# Nanobody mutants against a RelE/ParE family toxin

The target is a type II toxin-antitoxin system RelE/ParE family toxin from Xanthomonadaceae.

Target sequence: MTTIVIAAQVERDFERILAHLSAHETSDSIGRVEDIVTAVNVLANNPRIGRRADTQRCELVIGRDRLGHLALYAYDPFKDEVVILAIRSQKESGYRSA

Starting nanobody (VHH), numbered sequentially along the chain: QVQLQESGGGLVQAGGSLRLSCAASGTIFSIIYMGWYRQAPGKERELVAGISSGGSTFYADSVKSRFTISRDNAKNTVYLQMNSLKPEDTAVYYCAALVNDGRLYLYWGQGTQVTVSS

Structure prediction before any mutation:
């Protein structure tokens, strides 16, 4: 069974994303977290559905256009793990430390 | 499964204080985020405060400077210190936890009533 592994950067990415949502008084912050959870779990069921970002990493679009996010990940077939490397909002210019 | 148990709600006069607690129990490998949301009658559930596993905190503007969230990672428990309470803080307060145990799950507590009388 494929498992999700969260890199340390992703915890910091969640902090940044949630801080931004709370600072703008966004009432739908629950929905944003739910979108990320749903997409990451779907990714674990089909690790190759993301678009190739480079030779070893893929990118998955999460959620709705206005408040959407992107996840950078790699699939390790030997451990059967989806490693989530970074998450960002679509409004950000890039990933942190990815 | 993870279970969240809130405590500390109740009735308090305006200007008073309450401290809410939320203990997470069950099979817990990694809690990424814990937070508090509230829902007043006829309104949508809204973010109050949150804390990441790394200790970073965030707050809704309506509660900044009055509420403080903290976490005891060893006990998987978060606390919400609520000072200078106002009648508009009256709501059911829900604890939430984002957990990774091979899949991501968002768990919710049953809620605890906070009532602030004038």
């Amino acid at each position: 069974m494929t498992t999700i592994v969260i890199a340390a950067q992703v915890e910091r990415d969640f902090e940044r994303i949630l801080a931004h949502l709370s600072a703008h008084e966004t009432s739908d912050s629950i929905g944003r977290v739910e979108d990320i959870v749903t997409a990451v779990n779907v990714l674990a069921n089909n690790p190759r559905i993301g678009r190739r970002a480079d030779t070893q990493r893929c990118e998955l679009v999460i959620g709705r256009d206005r408040l959407g996010h992107l996840a950078l990940y790699a699939y390790d077939p030997f451990k059967d793990e989806v490693v989530i490397l970074a998450i960002r909002s679509q409004k950000e210019s890039g990933y942190r430390s990815a | 499964q993870v279970q969240l148990q809130e405590s500390g709600g109740g009735l308090v006069q305006a200007g008073g204080s309450l401290r809410l607690s939320c203990a997470a129990s069950g099979t817990i490998f990694s809690i990424i985020y814990m937070g508090w949301y509230r829902q007043a009658p006829g309104k949508e559930r809204e973010l109050v405060a949150g804390i990441s596993s790394g200790g970073s905190t965030f707050y809704a503007d309506s509660v900044k400077s009055r509420f403080t969230i903290s976490r005891d990672n060893a006990k998987n428990t978060v606390y919400l210190q609520m000072n200078s309470l106002k009648p508009e803080d009256t709501a059911v307060y829900y604890c939430a936890a984002l957990v990774n145990d091979g899949r991501l799950y968002l768990y919710w507590g049953q809620g605890t009533q906070v009532t602030v009388s004038s």

All structures and binding outcomes described here come from computational prediction rather than measurement.

## G54F+N100F

Within the binder, G54F+N100F increases predicted affinity for the target. In CDR2, Gly54 has no stable contact, whereas Phe54 lies against target Glu11 and Arg12. In CDR3, Phe100 trades the hydrogen bond from Asn100 to the target's Ile4 backbone for packing against Ile4 and Ile6. Binder Gly102 also loses its backbone bond to Ile4, and binder Leu104 shifts from target Ile6 to Phe14. Added nonpolar burial plausibly outweighs the lost bonds, though neither mutation is tested alone. Both are carried forward.

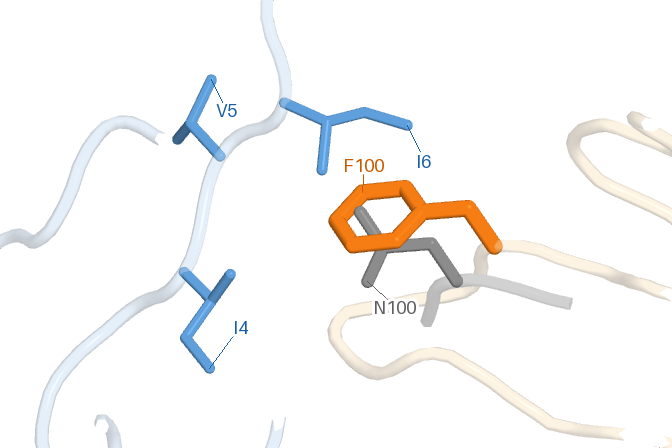
N100F beside target Ile4, Val5 and Ile6, with the old side chain gray, the new one orange and target residues blue. Each close-up shows one of several predicted models, with close polar atoms joined by dashes; the text counts only contacts that most of the models share.

## F54W+L104N

The binder bearing F54W+L104N is predicted to stick to the target far less well than the best design so far. No reliable pose emerges, so the new contacts are unknown. Leu104 in CDR3 normally rests against target Phe14, Val37 and Val40, a nonpolar patch that probably suits asparagine poorly. The larger ring at binder position 54 may also contribute.

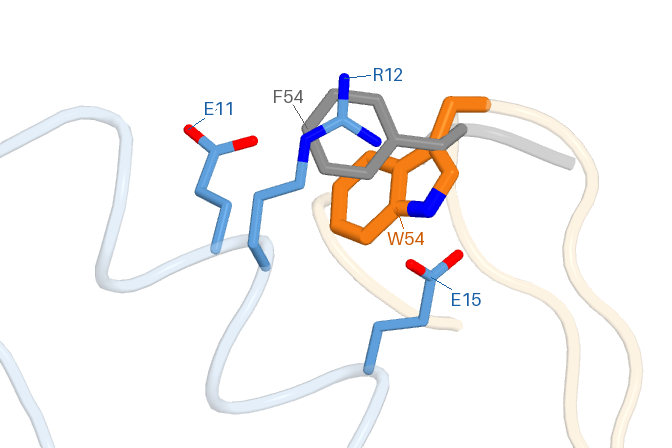
F54W, overlaid on the earlier design's pose, near target Glu11, Arg12 and Glu15.

## S30V+I32N+L106I

The bottom line on S30V+I32N+L106I is much poorer predicted binding. In CDR1, Ile32 contacts target Glu11 and Phe14, while Asn32 hydrogen-bonds to Glu11 but leaves Phe14. Binder positions 30 and 106 have at most marginal contacts before and after. Elsewhere, binder Phe54 loses target Arg12 and binder Leu104 loses Val40. The new polar bond, even with the Gly102 backbone bond restored, appears not to repay the lost packing.

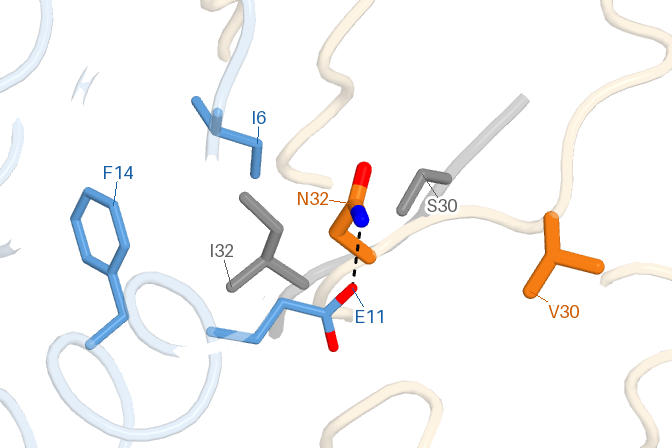
I32N and S30V with target Ile6, Glu11 and Phe14.

## F54G+F58Y

In terms of predicted binding, F54G+F58Y is a step backward from the best design so far. Gly54 makes a backbone hydrogen bond to target Glu11 but has no ring to cover Glu11 and Arg12. Also in CDR2, Phe58 contacts target Glu15, Leu18 and Ala19, whereas Tyr58 sits farther along that helix, on Ala19 and Ser22. Binder Ser56 stops packing against Glu15 as well. Reduced coverage of the helix is a likely cause.

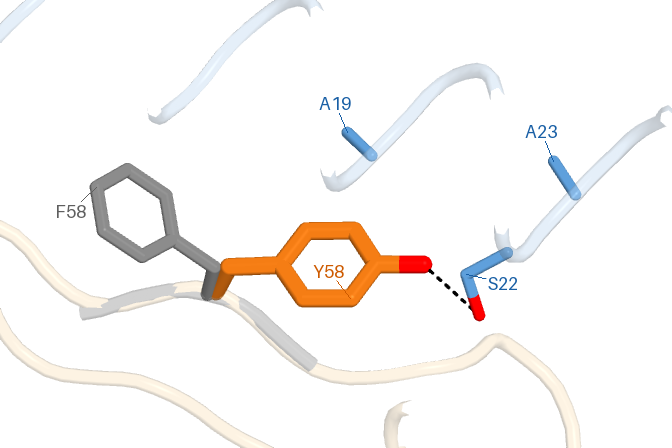
F58Y near target Ala19, Ser22 and Ala23, with the old binder overlaid on the new pose.

## I32V+F100R+L104V

The next mutant, I32V+F100R+L104V, is predicted to hurt binding severely. The shorter Val32 no longer reaches target Phe14. Val104 keeps target Val37 and the backbone bond to Asn41 and gains Ile4, but gives up Phe14 and Val40. Arg100 hydrogen-bonds to the target's Ile4 backbone and lies along Val5 and Ile6. Although new backbone bonds form elsewhere, two binder side chains have withdrawn from Phe14, which suggests a poorly filled hydrophobic center.

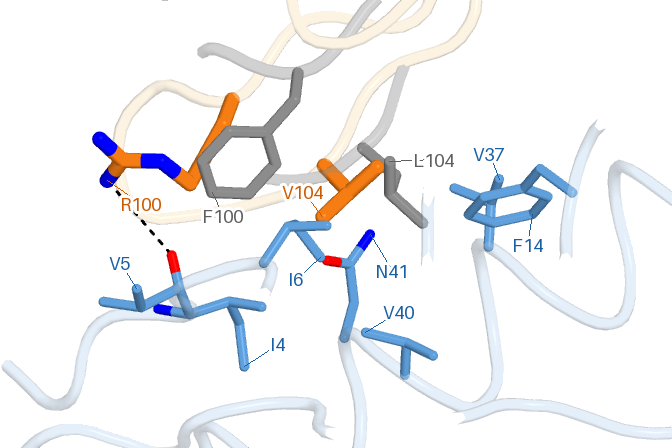
L104V and F100R among target Ile4, Val5, Ile6, Phe14, Val37, Val40 and Asn41.

## S56V+R103L

With S56V+R103L, the result is a tighter predicted binder than the best design so far. Val56 in CDR2 still packs against target Glu15, without the hydrogen bond that Ser56 makes. Leu103 in CDR3 keeps target Asn41 but loses the contact of Arg103 with Ala44. Since no contact is added, the contacts alone do not explain the gain; nonpolar side chains may simply cost less to bury here. Both mutations are carried forward.

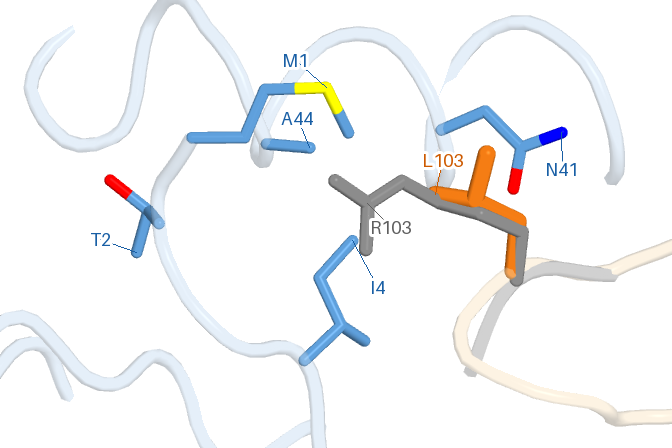
R103L with target Met1, Thr2, Ile4, Asn41 and Ala44.

## S30G+Y33D+M34S

Within the binder, S30G+Y33D+M34S raises predicted affinity for the target. All three positions lie in CDR1. Gly30 drops a glancing contact with target Glu11, Asp33 touches target Leu18 as Tyr33 does, and neither methionine nor serine at position 34 engages the target consistently. Aspartate is not an obvious partner for leucine, and these contacts leave the improvement unexplained. All three mutations are carried forward.

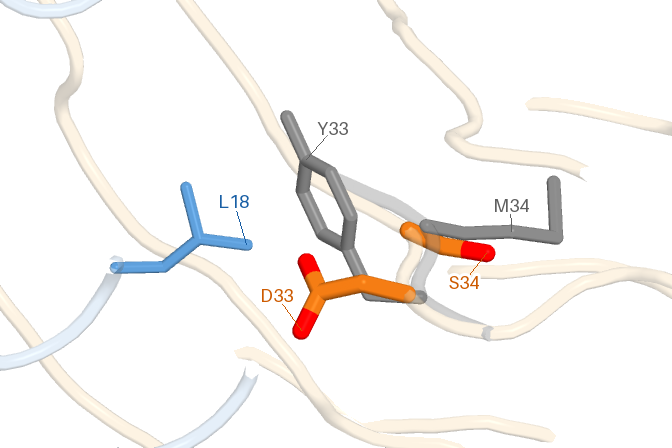
Y33D and M34S with target Leu18.

## S53N+Y59V+L98F

The binder bearing S53N+Y59V+L98F is expected to hold the target much more weakly than the best design so far. In CDR2, Asn53 loses the hydrogen bond of Ser53 to target Glu11, and position 59 remains peripheral. In CDR3, Leu98 contacts target Phe14, whereas Phe98 turns to Leu18, Val33 and Val37. The ring finds more neighbors but may fit the space less well than leucine, although its effect cannot be separated from the CDR2 changes.

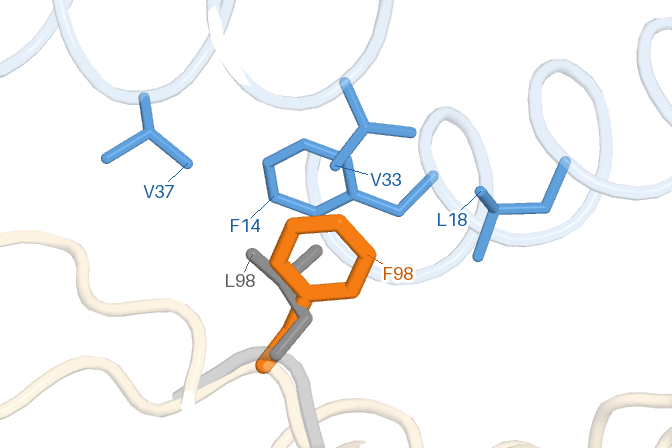
L98F among target Phe14, Leu18, Val33 and Val37.

## F58P+G102F

For F58P+G102F, the bottom line is a large loss of predicted binding. Pro58 keeps target Ala19 but not Leu18, and proline may also distort the binder's strand. In CDR3, Gly102 grazes target Ile4, while Phe102 reaches Met1. Binder Asp33 loses Leu18 and binder Leu104 loses Phe14, so new contacts at the edge, including binder Phe100 with Val5, seem a poor exchange for central ones.

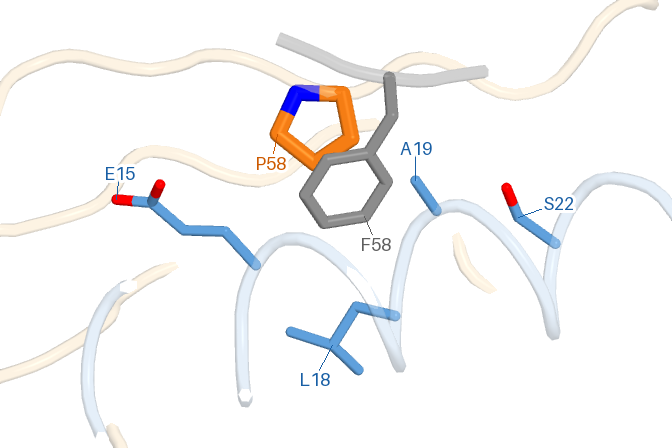
F58P beside target Glu15, Leu18, Ala19 and Ser22.

## F54L+L103Q

In terms of modelled binding, F54L+L103Q falls behind the best design so far. Leu54 only brushes target Arg12 and Glu15, in place of the packing of Phe54 against Glu11 and Arg12. Gln103 contacts target Asn41 just as Leu103 does. The loss could reflect the missing ring, the cost of partly burying a polar amide, or both.

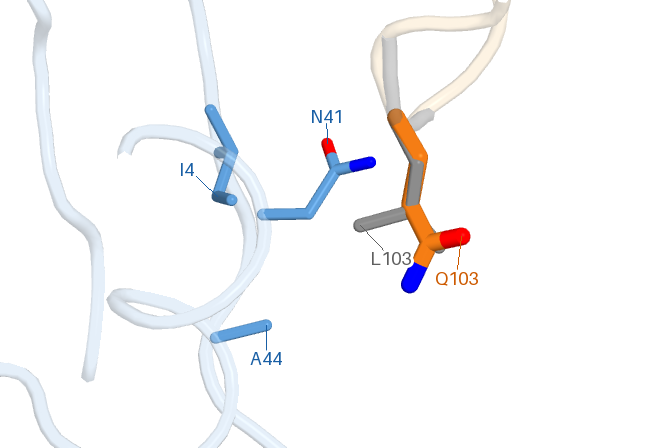
L103Q with target Ile4, Asn41 and Ala44.

## S53D+F58Y

Next is S53D+F58Y, which leaves predicted binding about the same, so the best design so far stands. Asp53 replaces a hydrogen bond to target Glu11 with a nearby like charge, which would normally be unfavorable. Tyr58 this time retains target Leu18 and Ala19 and adds Ser22. The effects may cancel, or both may be small. Tyrosine's tolerance here hints that removing Phe54 matters in F54G+F58Y, though the backgrounds differ.

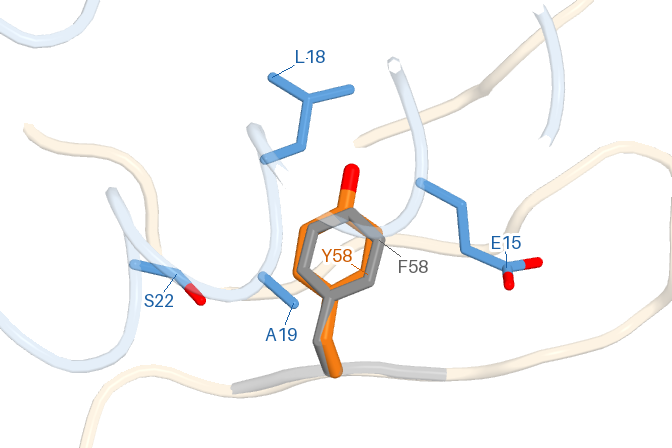
F58Y beside target Glu15, Leu18, Ala19 and Ser22.

## F58D+F100V

With F58D+F100V, the result is a far looser predicted binder than the best design so far. Asp58 hydrogen-bonds to the target's Ala19 backbone, but abandons Leu18 and brings negative charge near target Glu15, as binder Asp33 now does too. Val100 keeps target Ile6 and loses Ile4. Binder Ser52 also loses its bond to Glu15, and binder Ile32 moves from Phe14 to Ile6. Repulsion and the removal of two rings probably combine.

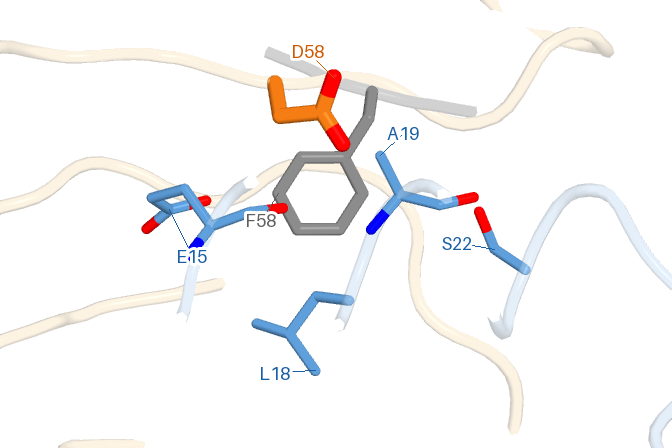
F58D beside target Glu15, Leu18, Ala19 and Ser22.

## S52Y+F54W

Within the binder, S52Y+F54W sharply decreases predicted affinity for the target. Ser52 in CDR2 hydrogen-bonds to the target's Glu15. Tyr52 instead bonds to the backbone of Phe14 and Glu15 and presses against both and Leu18, while Trp54 keeps target Glu11 but not Arg12. Binder Ser53 loses its bond to Glu11, and binder Asp33 leaves Leu18. The bulkier residues appear to gain contacts by displacing their neighbors.

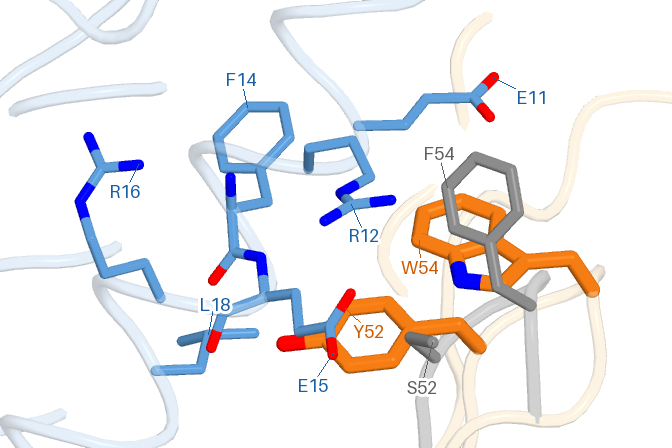
S52Y and F54W with target Glu11, Arg12, Phe14, Glu15, Arg16 and Leu18.

## S52K+F54E

The binder bearing S52K+F54E is predicted to bind far worse than the best design so far. Its placement on the target is uncertain, so any explanation is tentative. Lys52 could in principle pair with target Glu15, but may be too long for a site that accommodates serine. Glu54 would place a negative charge close to target Glu11 and Glu15, despite the nearby Arg12.

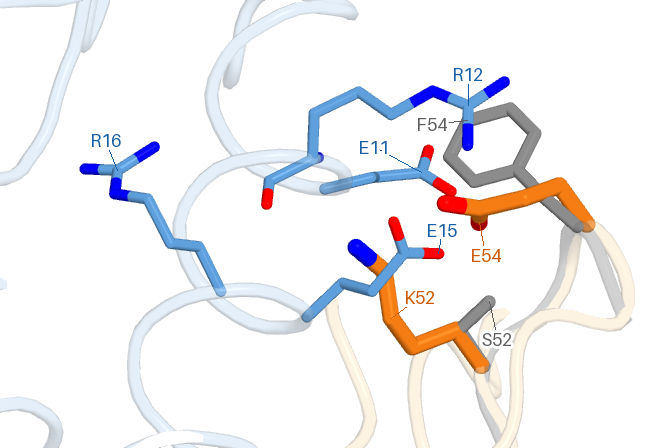
S52K and F54E, overlaid on the earlier design's pose, near target Glu11, Arg12, Glu15 and Arg16.

## F54I+F58W

The bottom line on F54I+F58W is essentially unaffected predicted binding, and neither mutation is kept. Ile54 gives up target Glu11 and Arg12 and only skims Glu15. Trp58 preserves target Leu18 and Ala19 and extends to Glu15. Binder Asp61 gains target Ala23, and binder Leu104 shifts from Phe14 to Ile6. The larger ring at position 58 may offset the packing lost at position 54.

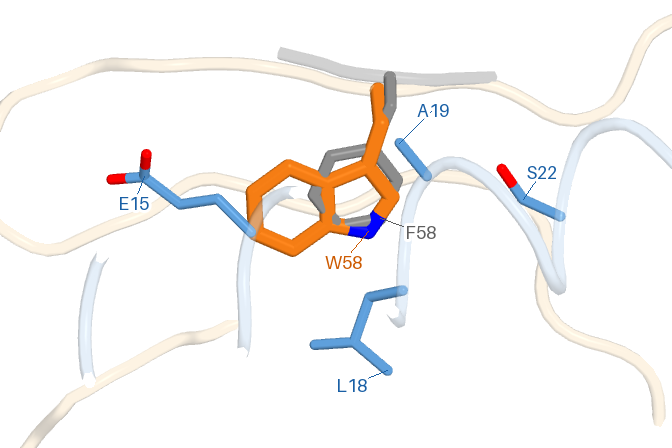
F58W beside target Glu15, Leu18, Ala19 and Ser22.

## F29S+F54S+L103F

In terms of predicted binding, F29S+F54S+L103F is neither a gain nor a loss, and the best design so far is retained. Position 29 in CDR1 makes no lasting contact with either side chain. Ser54 exchanges ring packing for a hydrogen bond to target Glu15. Phe103 keeps target Asn41 and adds Met1, Ile4 and Ala44. Phe54 thus seems replaceable, at least when other contacts are gained.

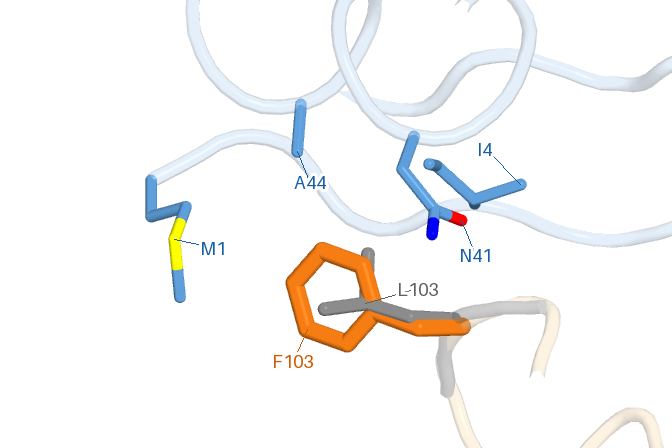
L103F among target Met1, Ile4, Asn41 and Ala44.

## F54Y+L98G

The next mutant, F54Y+L98G, is predicted to hurt binding greatly. It yields no dependable pose from which to read contacts. Tyr54 adds only a hydroxyl to the ring beside target Glu11 and Arg12, whereas Gly98 removes a whole side chain from target Phe14 and may loosen CDR3. The latter is the likelier cause, but it is not isolated.

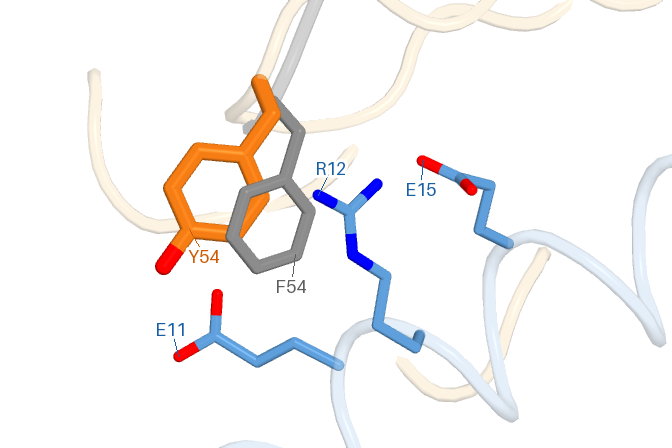
F54Y, overlaid on the earlier design's pose, near target Glu11, Arg12 and Glu15.

## Y59L+L103N

With Y59L+L103N, the result is a looser predicted binder than the best design so far. Tyr59 lightly touches target Ser22 and Ala23, and Leu59 only Ser22. Asn103 still contacts target Asn41, and binder Phe58 gains Ser22. These small differences hardly account for the loss, but together with the mutant containing L103Q they suggest that position 103 prefers a nonpolar side chain.

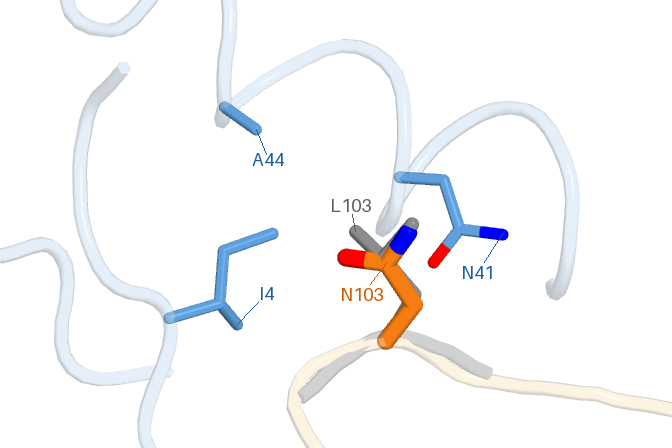
L103N with target Ile4, Asn41 and Ala44.

## The final design

The best design overall carries S30G+Y33D+M34S+G54F+S56V+N100F+R103L. Its interface is modelled with confidence, and it is predicted to bind far better than the starting nanobody.

Final sequence: QVQLQESGGGLVQAGGSLRLSCAASGTIFGIIDSGWYRQAPGKERELVAGISSFGVTFYADSVKSRFTISRDNAKNTVYLQMNSLKPEDTAVYYCAALVFDGLLYLYWGQGTQVTVSS

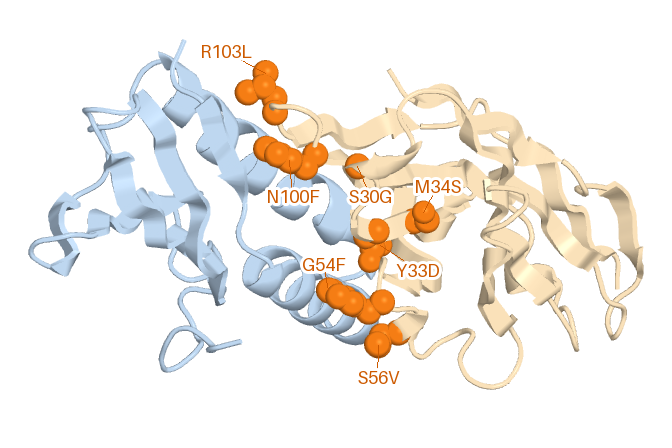
The whole final complex, with the target pale blue, the binder pale orange and side chains that differ from the start as orange spheres.

## What the target wants from a binder

The predictions favor close nonpolar packing around target Phe14, supplied by binder Ile32, Leu98 and Leu104, with Leu104 also covering Val37 and Val40. Every mutant that alters one of these three is predicted to bind far worse, although each carries other mutations too. Phenylalanine is favored at binder position 100, against target Ile4 and Ile6, and leucine or phenylalanine at position 103, beside target Asn41. Framework Tyr37, Arg45 and Trp108 meet target Ile30, and framework Leu47 meets Ser22, but these positions are untested.

Along the target helix from Glu11 to Ser22, the predictions favor a small hydrogen-bonding serine at binder position 52, valine at 56 and an aromatic ring at 58 over Leu18 and Ala19. Ser53 and Phe54 suit target Glu11, though both can be replaced in some combinations. Binder Asp33 is accepted beside Leu18 for reasons that remain unclear.

The changes to avoid, on these predictions, are shortened or polar side chains around target Phe14, bulk at binder position 52, proline or aspartate at 58, amides at 103 and, more tentatively, tryptophan or glutamate at 54. Extra hydrogen bonds or peripheral contacts seldom appear to make up for disturbed central packing.